# Designing a minibinder against a fungal specific transcription factor

Target, a fungal specific transcription factor from leotiomyceta: MASYISPVLPTGTSVDPRAVAFFDTFYRTSDTPTAHGQYAKLFLPDATLIMASKKAAGFDQILALRQGMWAAVAARSHTVSKIFPFGSDSNEFMLYGTVKYTSKTGQDSSKEWAAHAELVEDASGELKLPFYQVYLDTAAPAS

Starting binder: GDPSEEDLRAAREAFERLKRRKGKRPGELTAEKLERLWEAARDDPDALVRIGRAMGVIDLLESPDPEEREWARRVRDGQ

Predicted structure:
């Protein structure tokens, strides 16, 4: 399957290819309108998700926040511009990019976003998010 | 376009203000983490401006210090 994201990576700091693959899945899943459970399962069961001013802790709240993000939105498409680790071999990252979305009333928008993510392996060896925070000026459902 | 010197100055100020903040929250951006992030992006002024503006808006708009909130509003507005 072709890559969903094509981020520019820093030249002087190594980024784990498994992390890039995780974010490819994450934003592909994020932009899939019906993939609510799949989205929530990318987080650890006790993870924290902060979407601008909204905070969700744990699977049920993350699922509910995810569902609410789509209430007024028909389509979303993330572009991930760059990924920066917090030092070589770090499991923490700052990402930024843009997101295009269309409201259910047909209005198009584009927003800039940044995100702070932590990745860890779960018991099965799969990468998951214990923490994900989106930095936006508004509480819009853009990310 | 390339960021202006004013935009870069604002980004540096945002990083410095965030390094001095004390607070408790999940995923707190400590001074050490902010230094590592700056070093990872040091040759990319557009990234520094984008990241600094985003972080400055969110973390400092809710600061208990009114001076920090006013500074953050100016960063949000591109001043």
């Amino acid at each position: 399957m072709a890559s969903y994201i094509s981020p520019v990576l820093p030249t002087g700091t190594s980024v784990d290819p498994r992390a890039v693959a995780f974010f490819d899945t994450f934003y592909r899943t994020s932009d899939t309108p019906t993939a609510h459970g799949q989205y929530a399962k990318l987080f650890l069961p006790d993870a924290t998700l902060i979407m601008a001013s909204k905070k969700a802790a744990g699977f049920d709240q993350i699922l509910a926040l995810r569902q609410g993000m789509w209430a007024a939105v028909a389509a979303r498409s993330h572009t991930v511009s760059k990924i920066f680790p917090f030092g070589s071999d770090s499991n923490e990252f700052m990402l930024y990019g843009t997101v295009k979305y269309t409201s259910k009333t047909g209005q198009d928008s584009s927003k800039e976003w940044a995100a702070h993510a932590e990745l860890v392996e779960d018991a099965s060896g799969e990468l998951k998010l214990p923490f994900y925070q989106v930095y936006l000026d508004t509480a819009a459902p853009a990310s | 376009g390339d960021p202006s010197e004013e935009d870069l100055r604002a980004a540096r100020e945002a990083f410095e203000r965030l390094k001095r903040r004390k607070g408790k929250r999940p995923g707190e951006l400590t001074a050490e983490k902010l230094e590592r992030l700056w070093e990872a992006a040091r040759d990319d002024p557009d990234a520094l401006v984008r990241i600094g503006r985003a972080m400055g808006v969110i973390d400092l708009l809710e600061s208990p210090d009114p001076e920090e909130r006013e500074w953050a509003r100016r960063v949000r507005d591109g001043q």

All structures and changes in binding described here are predicted by computation, not measured.

## Round 1: Threonine for Leu29 and Arg50, tryptophan for Ile51

What happens with threonine in place of the binder's Leu29 and Arg50, and tryptophan in place of Ile51? Leu29 rests on target Phe86 and His116, Arg50 meets target Tyr96, Gly97 and Glu112, and Ile51 covers target Phe84, Met94 and Tyr96.

The variant is a far poorer predicted binder, with no reliable placement on the target. No single substitution can be blamed, and the start remains the working design.

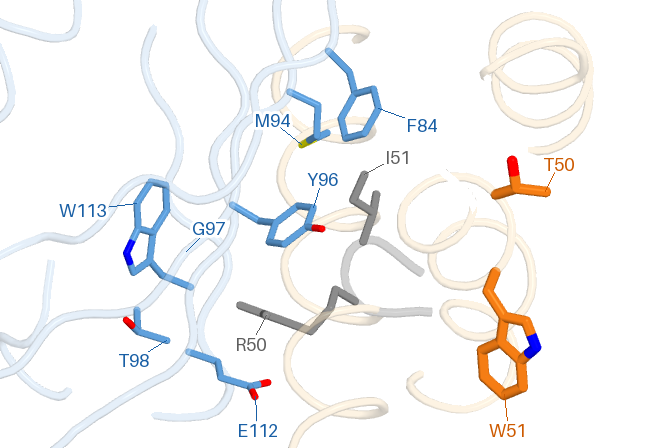
Trp51 and Thr50 overlaid on the earlier pose near target Phe84, Tyr96 and Glu112, with old side chains gray, new ones orange and target residues blue. Throughout, dashed lines are the polar contacts of just the one model drawn; a bond that most other predictions lack is treated as absent in the text.

## Round 2: Isoleucine for Lys33, methionine for Ile58

How does the binder fare with isoleucine in place of Lys33 and methionine in place of Ile58? Lys33 lies against target Phe86 and forms a salt bridge with target Glu92. Ile58 touches target Tyr135, Leu136 and Asp137.

This is a poorer predicted binder, and its pose is uncertain. Isoleucine cannot form the salt bridge, which may contribute.

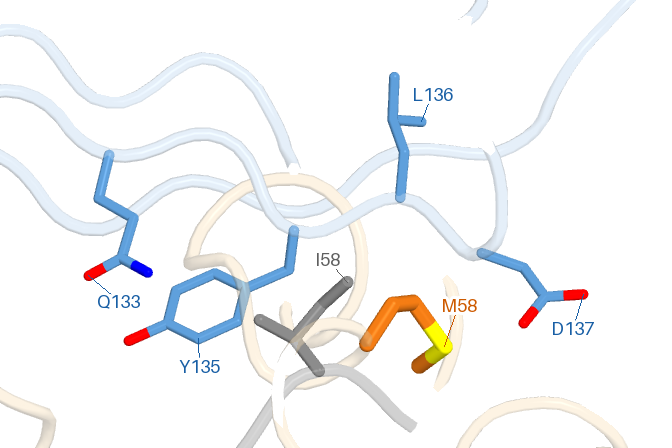
Met58 overlaid on the earlier pose near target Tyr135, Leu136 and Asp137.

## Round 3: Valine for Ala47

What does valine do in place of Ala47, which sits against target Phe84 and Tyr96?

Predicted binding is about the same. Val47 touches target Lys82 and Phe84, while binder Arg36 and Leu37 lose target Phe86. The added bulk seems to rearrange the packing without improving it.

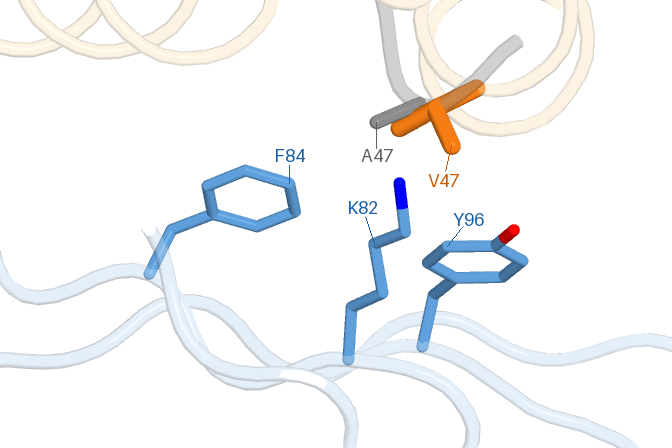
Val47 with target Lys82, Phe84 and Tyr96.

## Round 4: Leucine for Lys33, asparagine for Asp46, lysine for Arg76

What follows from leucine in place of Lys33, asparagine in place of Asp46 and lysine in place of Arg76? Lys33 pairs with target Glu92, while Asp46 and Arg76 only graze target Tyr96 and Asp137, respectively.

A poorer predicted binder results, with no dependable pose. The missing charge at position 33 is again a suspect, though untested alone.

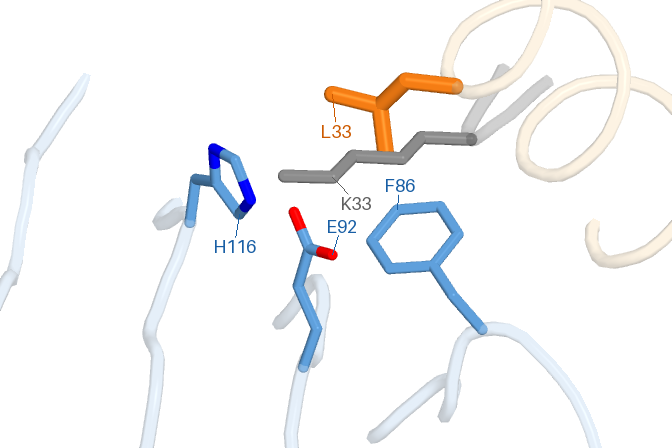
Leu33 with target Phe86, Glu92 and His116.

## Round 5: Tryptophan for Ile51

On its own, what does tryptophan do in place of Ile51, over target Phe84, Met94 and Tyr96?

It is an equally good predicted binder, or nearly so. Trp51 touches the same residues, so this hydrophobic patch apparently accepts a large ring without rewarding it. Tryptophan alone does not account for round 1.

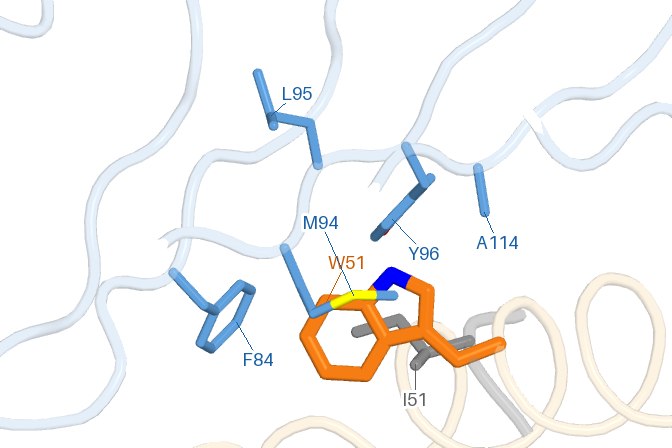
Trp51 with target Phe84, Met94 and Tyr96.

## Round 6: Lysine for Arg50, asparagine for Leu61

What about lysine in place of Arg50 and asparagine in place of Leu61? Arg50 lies on target Tyr96, hydrogen bonds to the target's Gly97 backbone and pairs with its Glu112. Leu61 has no lasting target contact.

Predicted binding hardly moves. Lys50 keeps only target Tyr96, and Asn61 stays clear of the interface. Arginine's polar bonds therefore look dispensable.

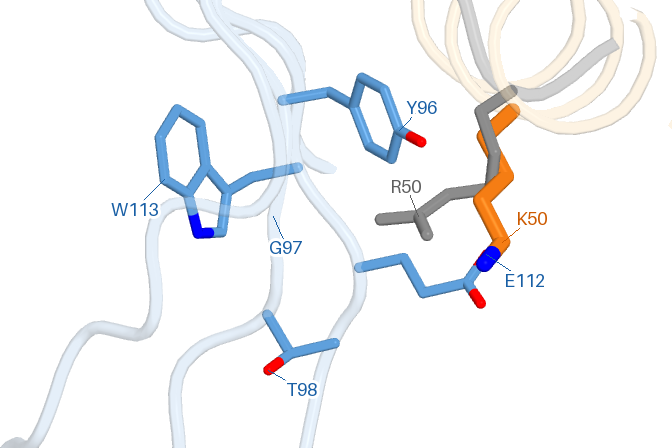
Lys50 with target Tyr96, Gly97 and Glu112.

## Round 7: Leucine for Asp59

Does it matter if leucine stands in place of Asp59, which touches target Tyr135?

The variant is a comparable predicted binder. Leu59 meets the same ring, suggesting that this contact cares little whether the side chain is acidic or hydrophobic.

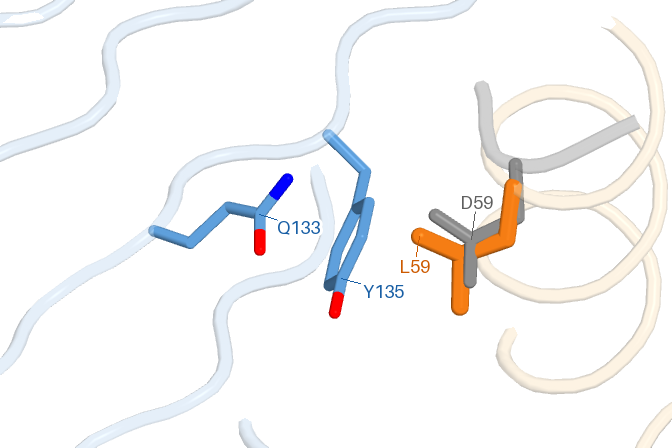
Leu59 with target Gln133 and Tyr135.

## Round 8: Asparagine for Ala54

What comes of asparagine in place of Ala54, which only brushes target Ala114 and Tyr135?

This is a better predicted binder, and it becomes the working design. From the third helix, Asn54 reaches target Trp113, Ala114 and Asp137. Binder Pro26 also gains target Ile50, and binder Asp46 hydrogen bonds to target Tyr96. The longer side chain probably fills space that alanine leaves empty.

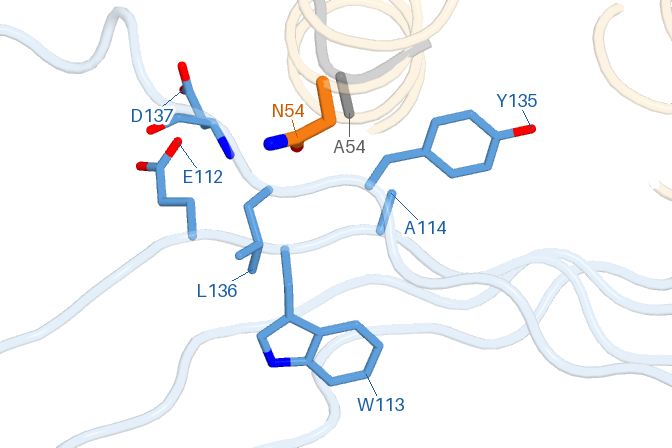
Asn54 with target Trp113, Ala114 and Asp137.

## Round 9: Tryptophan for Lys33, histidine for Arg50, phenylalanine for Asp59

What happens with tryptophan in place of Lys33, histidine in place of Arg50 and phenylalanine in place of Asp59? The old residues pair with target Glu92, pair with target Glu112 and graze target Tyr135, respectively.

Together they make a much poorer predicted binder. Trp33 touches target Phe86 and Met94, His50 target Tyr96 and Glu112, and Phe59 target Tyr135. Both salt bridges disappear, and binder Leu29 loses target Phe86. The new rings may disturb neighboring packing.

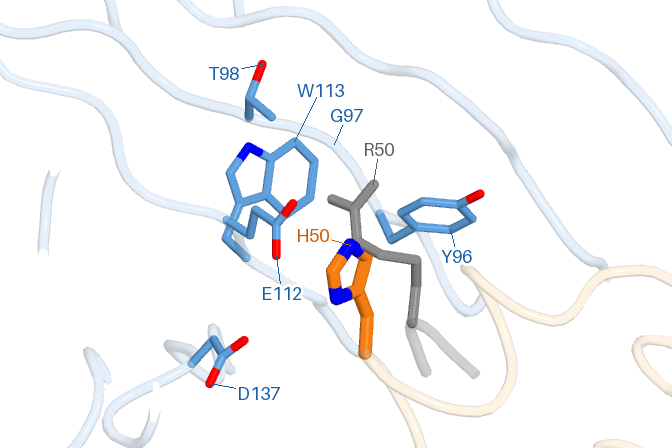
His50 with target Tyr96 and Glu112.

## Round 10: Leucine for Ala47, phenylalanine for Arg76

What is the effect of leucine in place of Ala47 and phenylalanine in place of Arg76? Ala47 sits against target Phe84 and Tyr96, and Arg76 now touches target Ala139.

The result is a far poorer predicted binder that the model cannot place with confidence. Leucine may overfill a site that tolerates valine, but Phe76 could also be responsible.

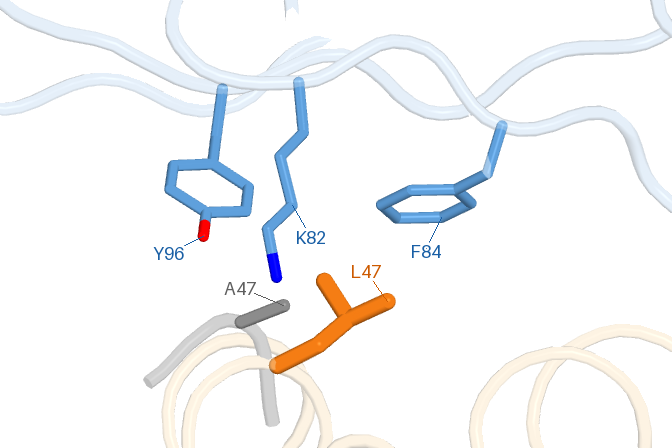
Leu47 with target Lys82, Phe84 and Tyr96.

## Round 11: Leucine for Asn54, serine for Ile58

How do leucine in place of Asn54 and serine in place of Ile58 work out? Asn54 touches target Trp113, Ala114 and Asp137, and Ile58 touches target Tyr135 and Leu136.

The pair gives a better predicted binder, and both enter the working design. Leu54 spans target Tyr96, Glu112, Trp113, Ala114 and Leu136, while Ser58 keeps target Tyr135. The contacts that binder Pro26 and Asp46 gained in round 8 vanish. Leucine plausibly suits this largely nonpolar hollow, and serine, one helical turn along, may give it room. Neither is tested alone.

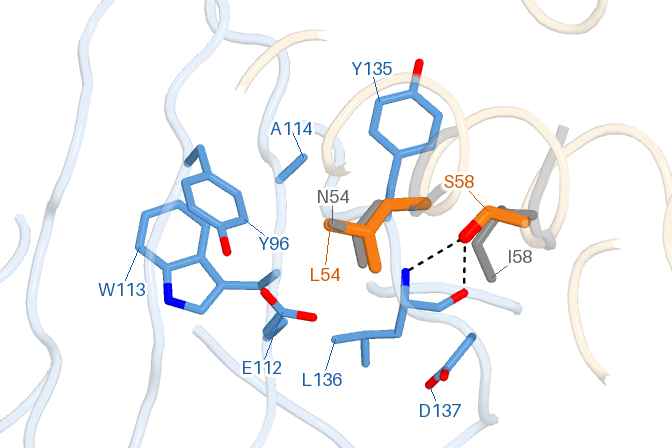
Leu54 and Ser58 with target Tyr96, Trp113, Ala114, Tyr135 and Leu136.

## Round 12: Tyrosine for Lys33, proline for Asp44, methionine for Leu54

What results from tyrosine in place of Lys33, proline in place of Asp44 and methionine in place of Leu54? Lys33 and Asp44 form salt bridges with target Glu92 and Lys82, and Leu54 fills the hollow by target Ala114.

This is a much poorer predicted binder, lacking a trustworthy pose. Neither bridge can form, and proline restricts the loop's backbone, so several causes are possible.

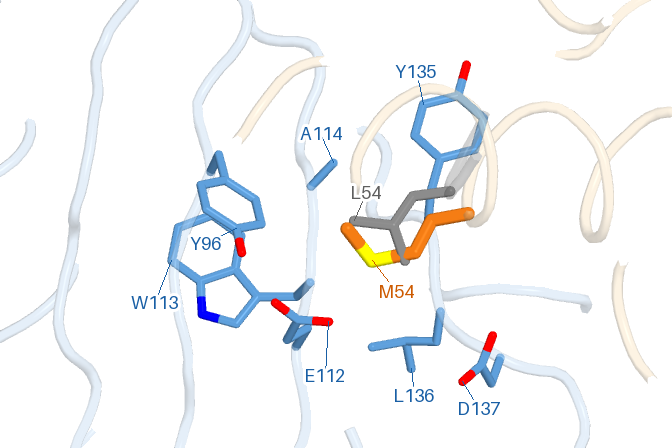
Met54 with target Tyr96, Trp113, Ala114 and Leu136.

## Round 13: Arginine for Lys33, histidine for Arg36

What changes with arginine in place of Lys33 and histidine in place of Arg36? Both old residues lie against target Phe86, and Lys33 also pairs with target Glu92.

Predicted binding holds about level. Both new residues keep target Phe86, and Arg33 preserves the salt bridge. Every uncharged replacement at 33 belongs to a poorer predicted binder, which suggests that the positive charge matters.

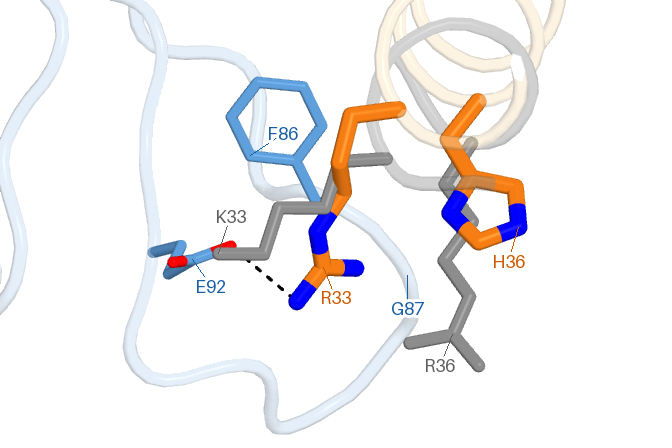
Arg33 and His36 with target Phe86 and Glu92.

## Round 14: Glutamine for Leu37, arginine for Ile51

What happens with glutamine in place of Leu37 and arginine in place of Ile51? Both old residues cover target Phe84 and Met94, with Leu37 also reaching target Phe86 and Ile51 target Tyr96.

Out comes a far poorer predicted binder, with no convincing pose. Burying polar groups against this hydrophobic patch probably costs them their bonds to water and offers little in return.

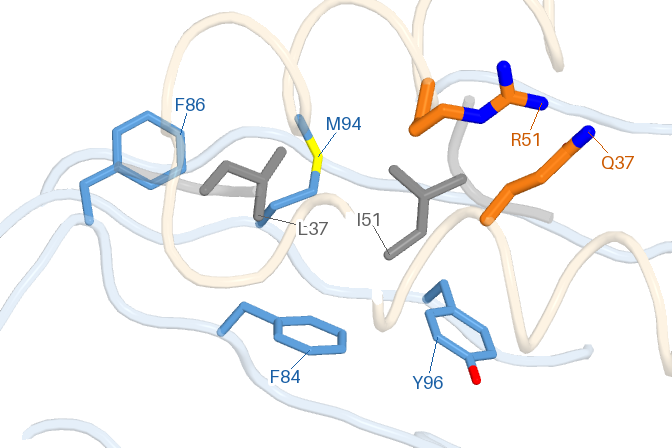
Gln37 and Arg51 with target Phe84, Phe86, Met94 and Tyr96.

## Round 15: Tyrosine for Leu29, leucine for Ala41, methionine for Ile51

How does the design respond to tyrosine in place of Leu29, leucine in place of Ala41 and methionine in place of Ile51? Leu29 touches target Phe86 and His116, Ala41 target Phe84, and Ile51 target Phe84, Met94 and Tyr96.

It becomes a poorer predicted binder. Yet those contacts all survive, Tyr29 adds hydrogen bonds to target His116 and Tyr135, and Met51 reaches target Leu95. Binder Asp44 loses target Phe84 and Leu54 loses target Tyr96, hinting at a shifted fit, but the contacts give no clear explanation.

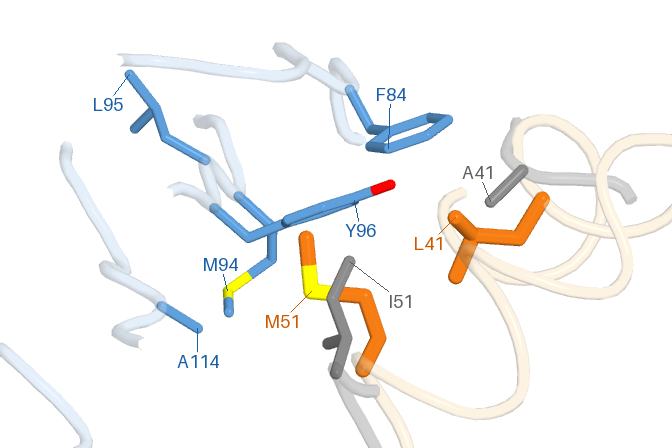
Leu41 and Met51 with target Phe84, Met94, Leu95 and Tyr96.

## Round 16: Arginine for Leu37, threonine for Arg50

What about arginine in place of Leu37 and threonine in place of Arg50? Leu37 covers target Phe84, Phe86 and Met94, while Arg50 lies on target Tyr96 and pairs with target Glu112.

The variant is a much poorer predicted binder. Arg37 leaves target Phe84 and hydrogen bonds to target His116 and Tyr135, while Thr50 keeps target Tyr96. Binder Leu29 and Lys33 both lose target Phe86. The new hydrogen bonds apparently cannot make up for the lost packing.

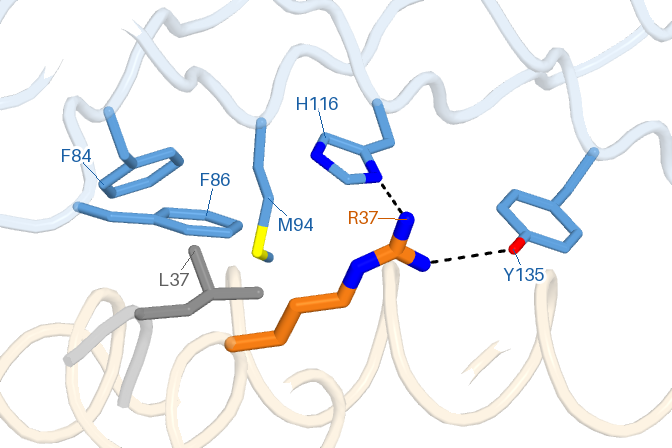
Arg37 with target Phe86, His116 and Tyr135.

## Round 17: Methionine for Arg50

What does methionine do in place of Arg50, which meets target Tyr96 and Glu112?

It yields a similar predicted binder. Met50 touches both residues without a salt bridge. A long, flexible side chain seems sufficient here, charged or not.

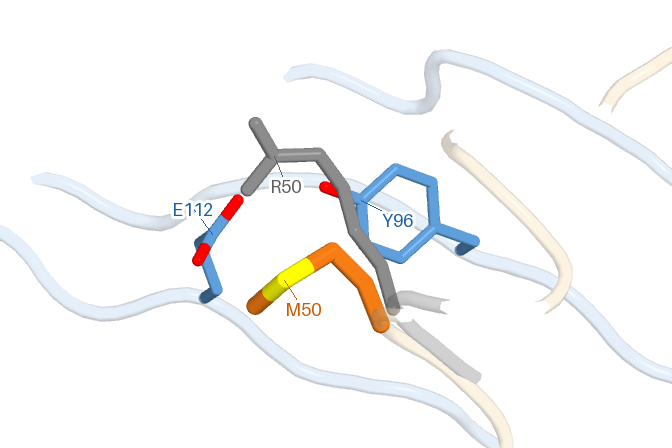
Met50 with target Tyr96 and Glu112.

## Round 18: Isoleucine for Ala14, valine for Leu29, lysine for Arg50

What follows from isoleucine in place of Ala14, valine in place of Leu29 and lysine in place of Arg50? Ala14 makes no lasting target contact, Leu29 touches target Phe86 and His116, and Arg50 meets target Tyr96 and Glu112.

A better predicted binder emerges, and all three join the working design. Ile14 stays off the target, Val29 keeps leucine's partners and Lys50 retains only target Tyr96. Binder Ala40 gains target Phe84, but it also does so in round 17 without benefit. The contacts leave this improvement unexplained.

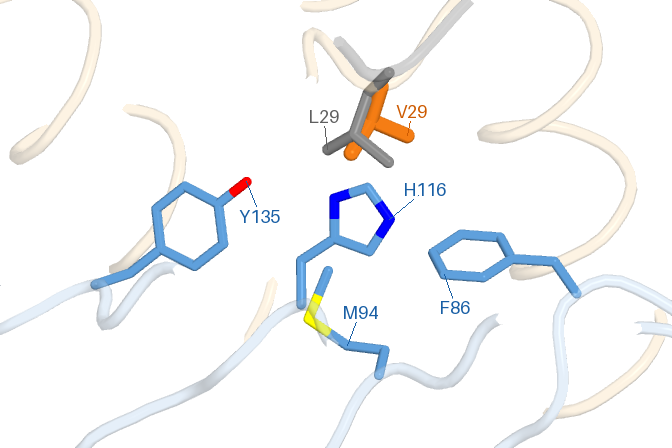
Val29 with target Phe86 and His116.

## Round 19: Aspartate for Ser58

What happens with aspartate in place of Ser58, which touches target Tyr135 and now hydrogen bonds to the target's Leu136 backbone?

Predicted binding is essentially unchanged, so serine stays. Asp58 keeps target Tyr135 but drops the hydrogen bond, which therefore seems inessential.

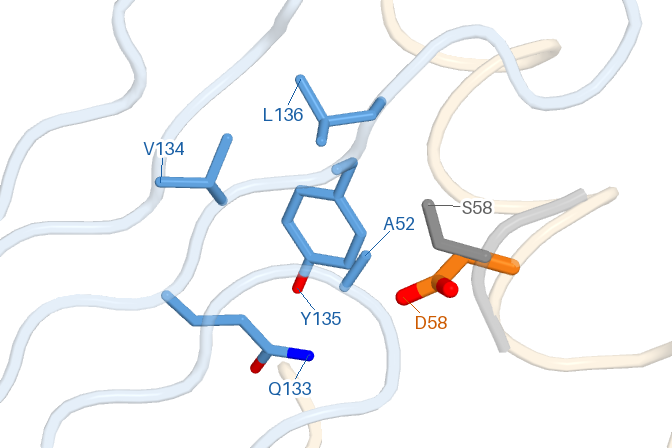
Asp58 with target Tyr135 and Leu136.

## The resulting design

The best design comes from round 18 and carries Ile14, Val29, Lys50, Leu54 and Ser58. It is a far better predicted binder than the start, with a confidently modelled interface.

Its sequence: GDPSEEDLRAAREIFERLKRRKGKRPGEVTAEKLERLWEAARDDPDALVKIGRLMGVSDLLESPDPEEREWARRVRDGQ

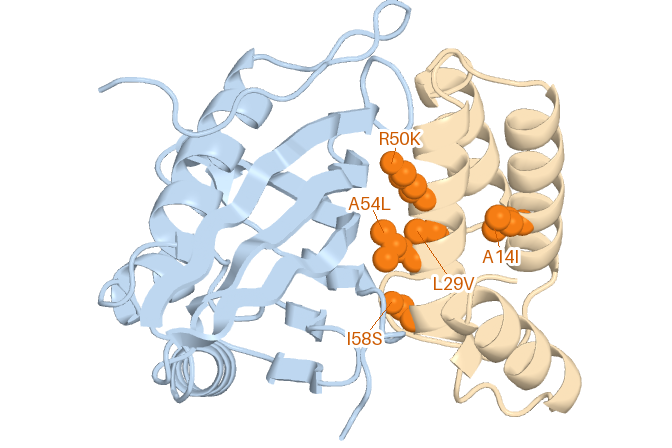
The whole complex, with the target pale blue, the binder pale orange and side chains that differ from the start as orange spheres.

## What this target wants from a binder

The predictions favor hydrophobic cover for the target's strands. Binder Leu37, Ile51 and Met55 supply it across target Phe84, Phe86, Met94, Tyr96 and Tyr135, with Val29 against target Phe86 and His116. Position 54 is favored with more bulk than alanine, reaching toward target Trp113 and Ala114. Leucine there, paired with serine at 58, does best.

Around this core, the predictions favor small residues at binder positions 41 and 47, facing target Phe84, and a positive side chain at 33, facing target Glu92. Binder Asp44 pairs with target Lys82, though its contribution is not isolated. Position 50 accepts arginine, lysine or methionine over target Tyr96.

The things to avoid, all inferred from combined substitutions, are polar side chains at 37 and 51, loss of the charge at 33, and added bulk at 29, 41 or, beyond valine, 47. Extra hydrogen bonds do not appear to compensate for disturbed hydrophobic packing.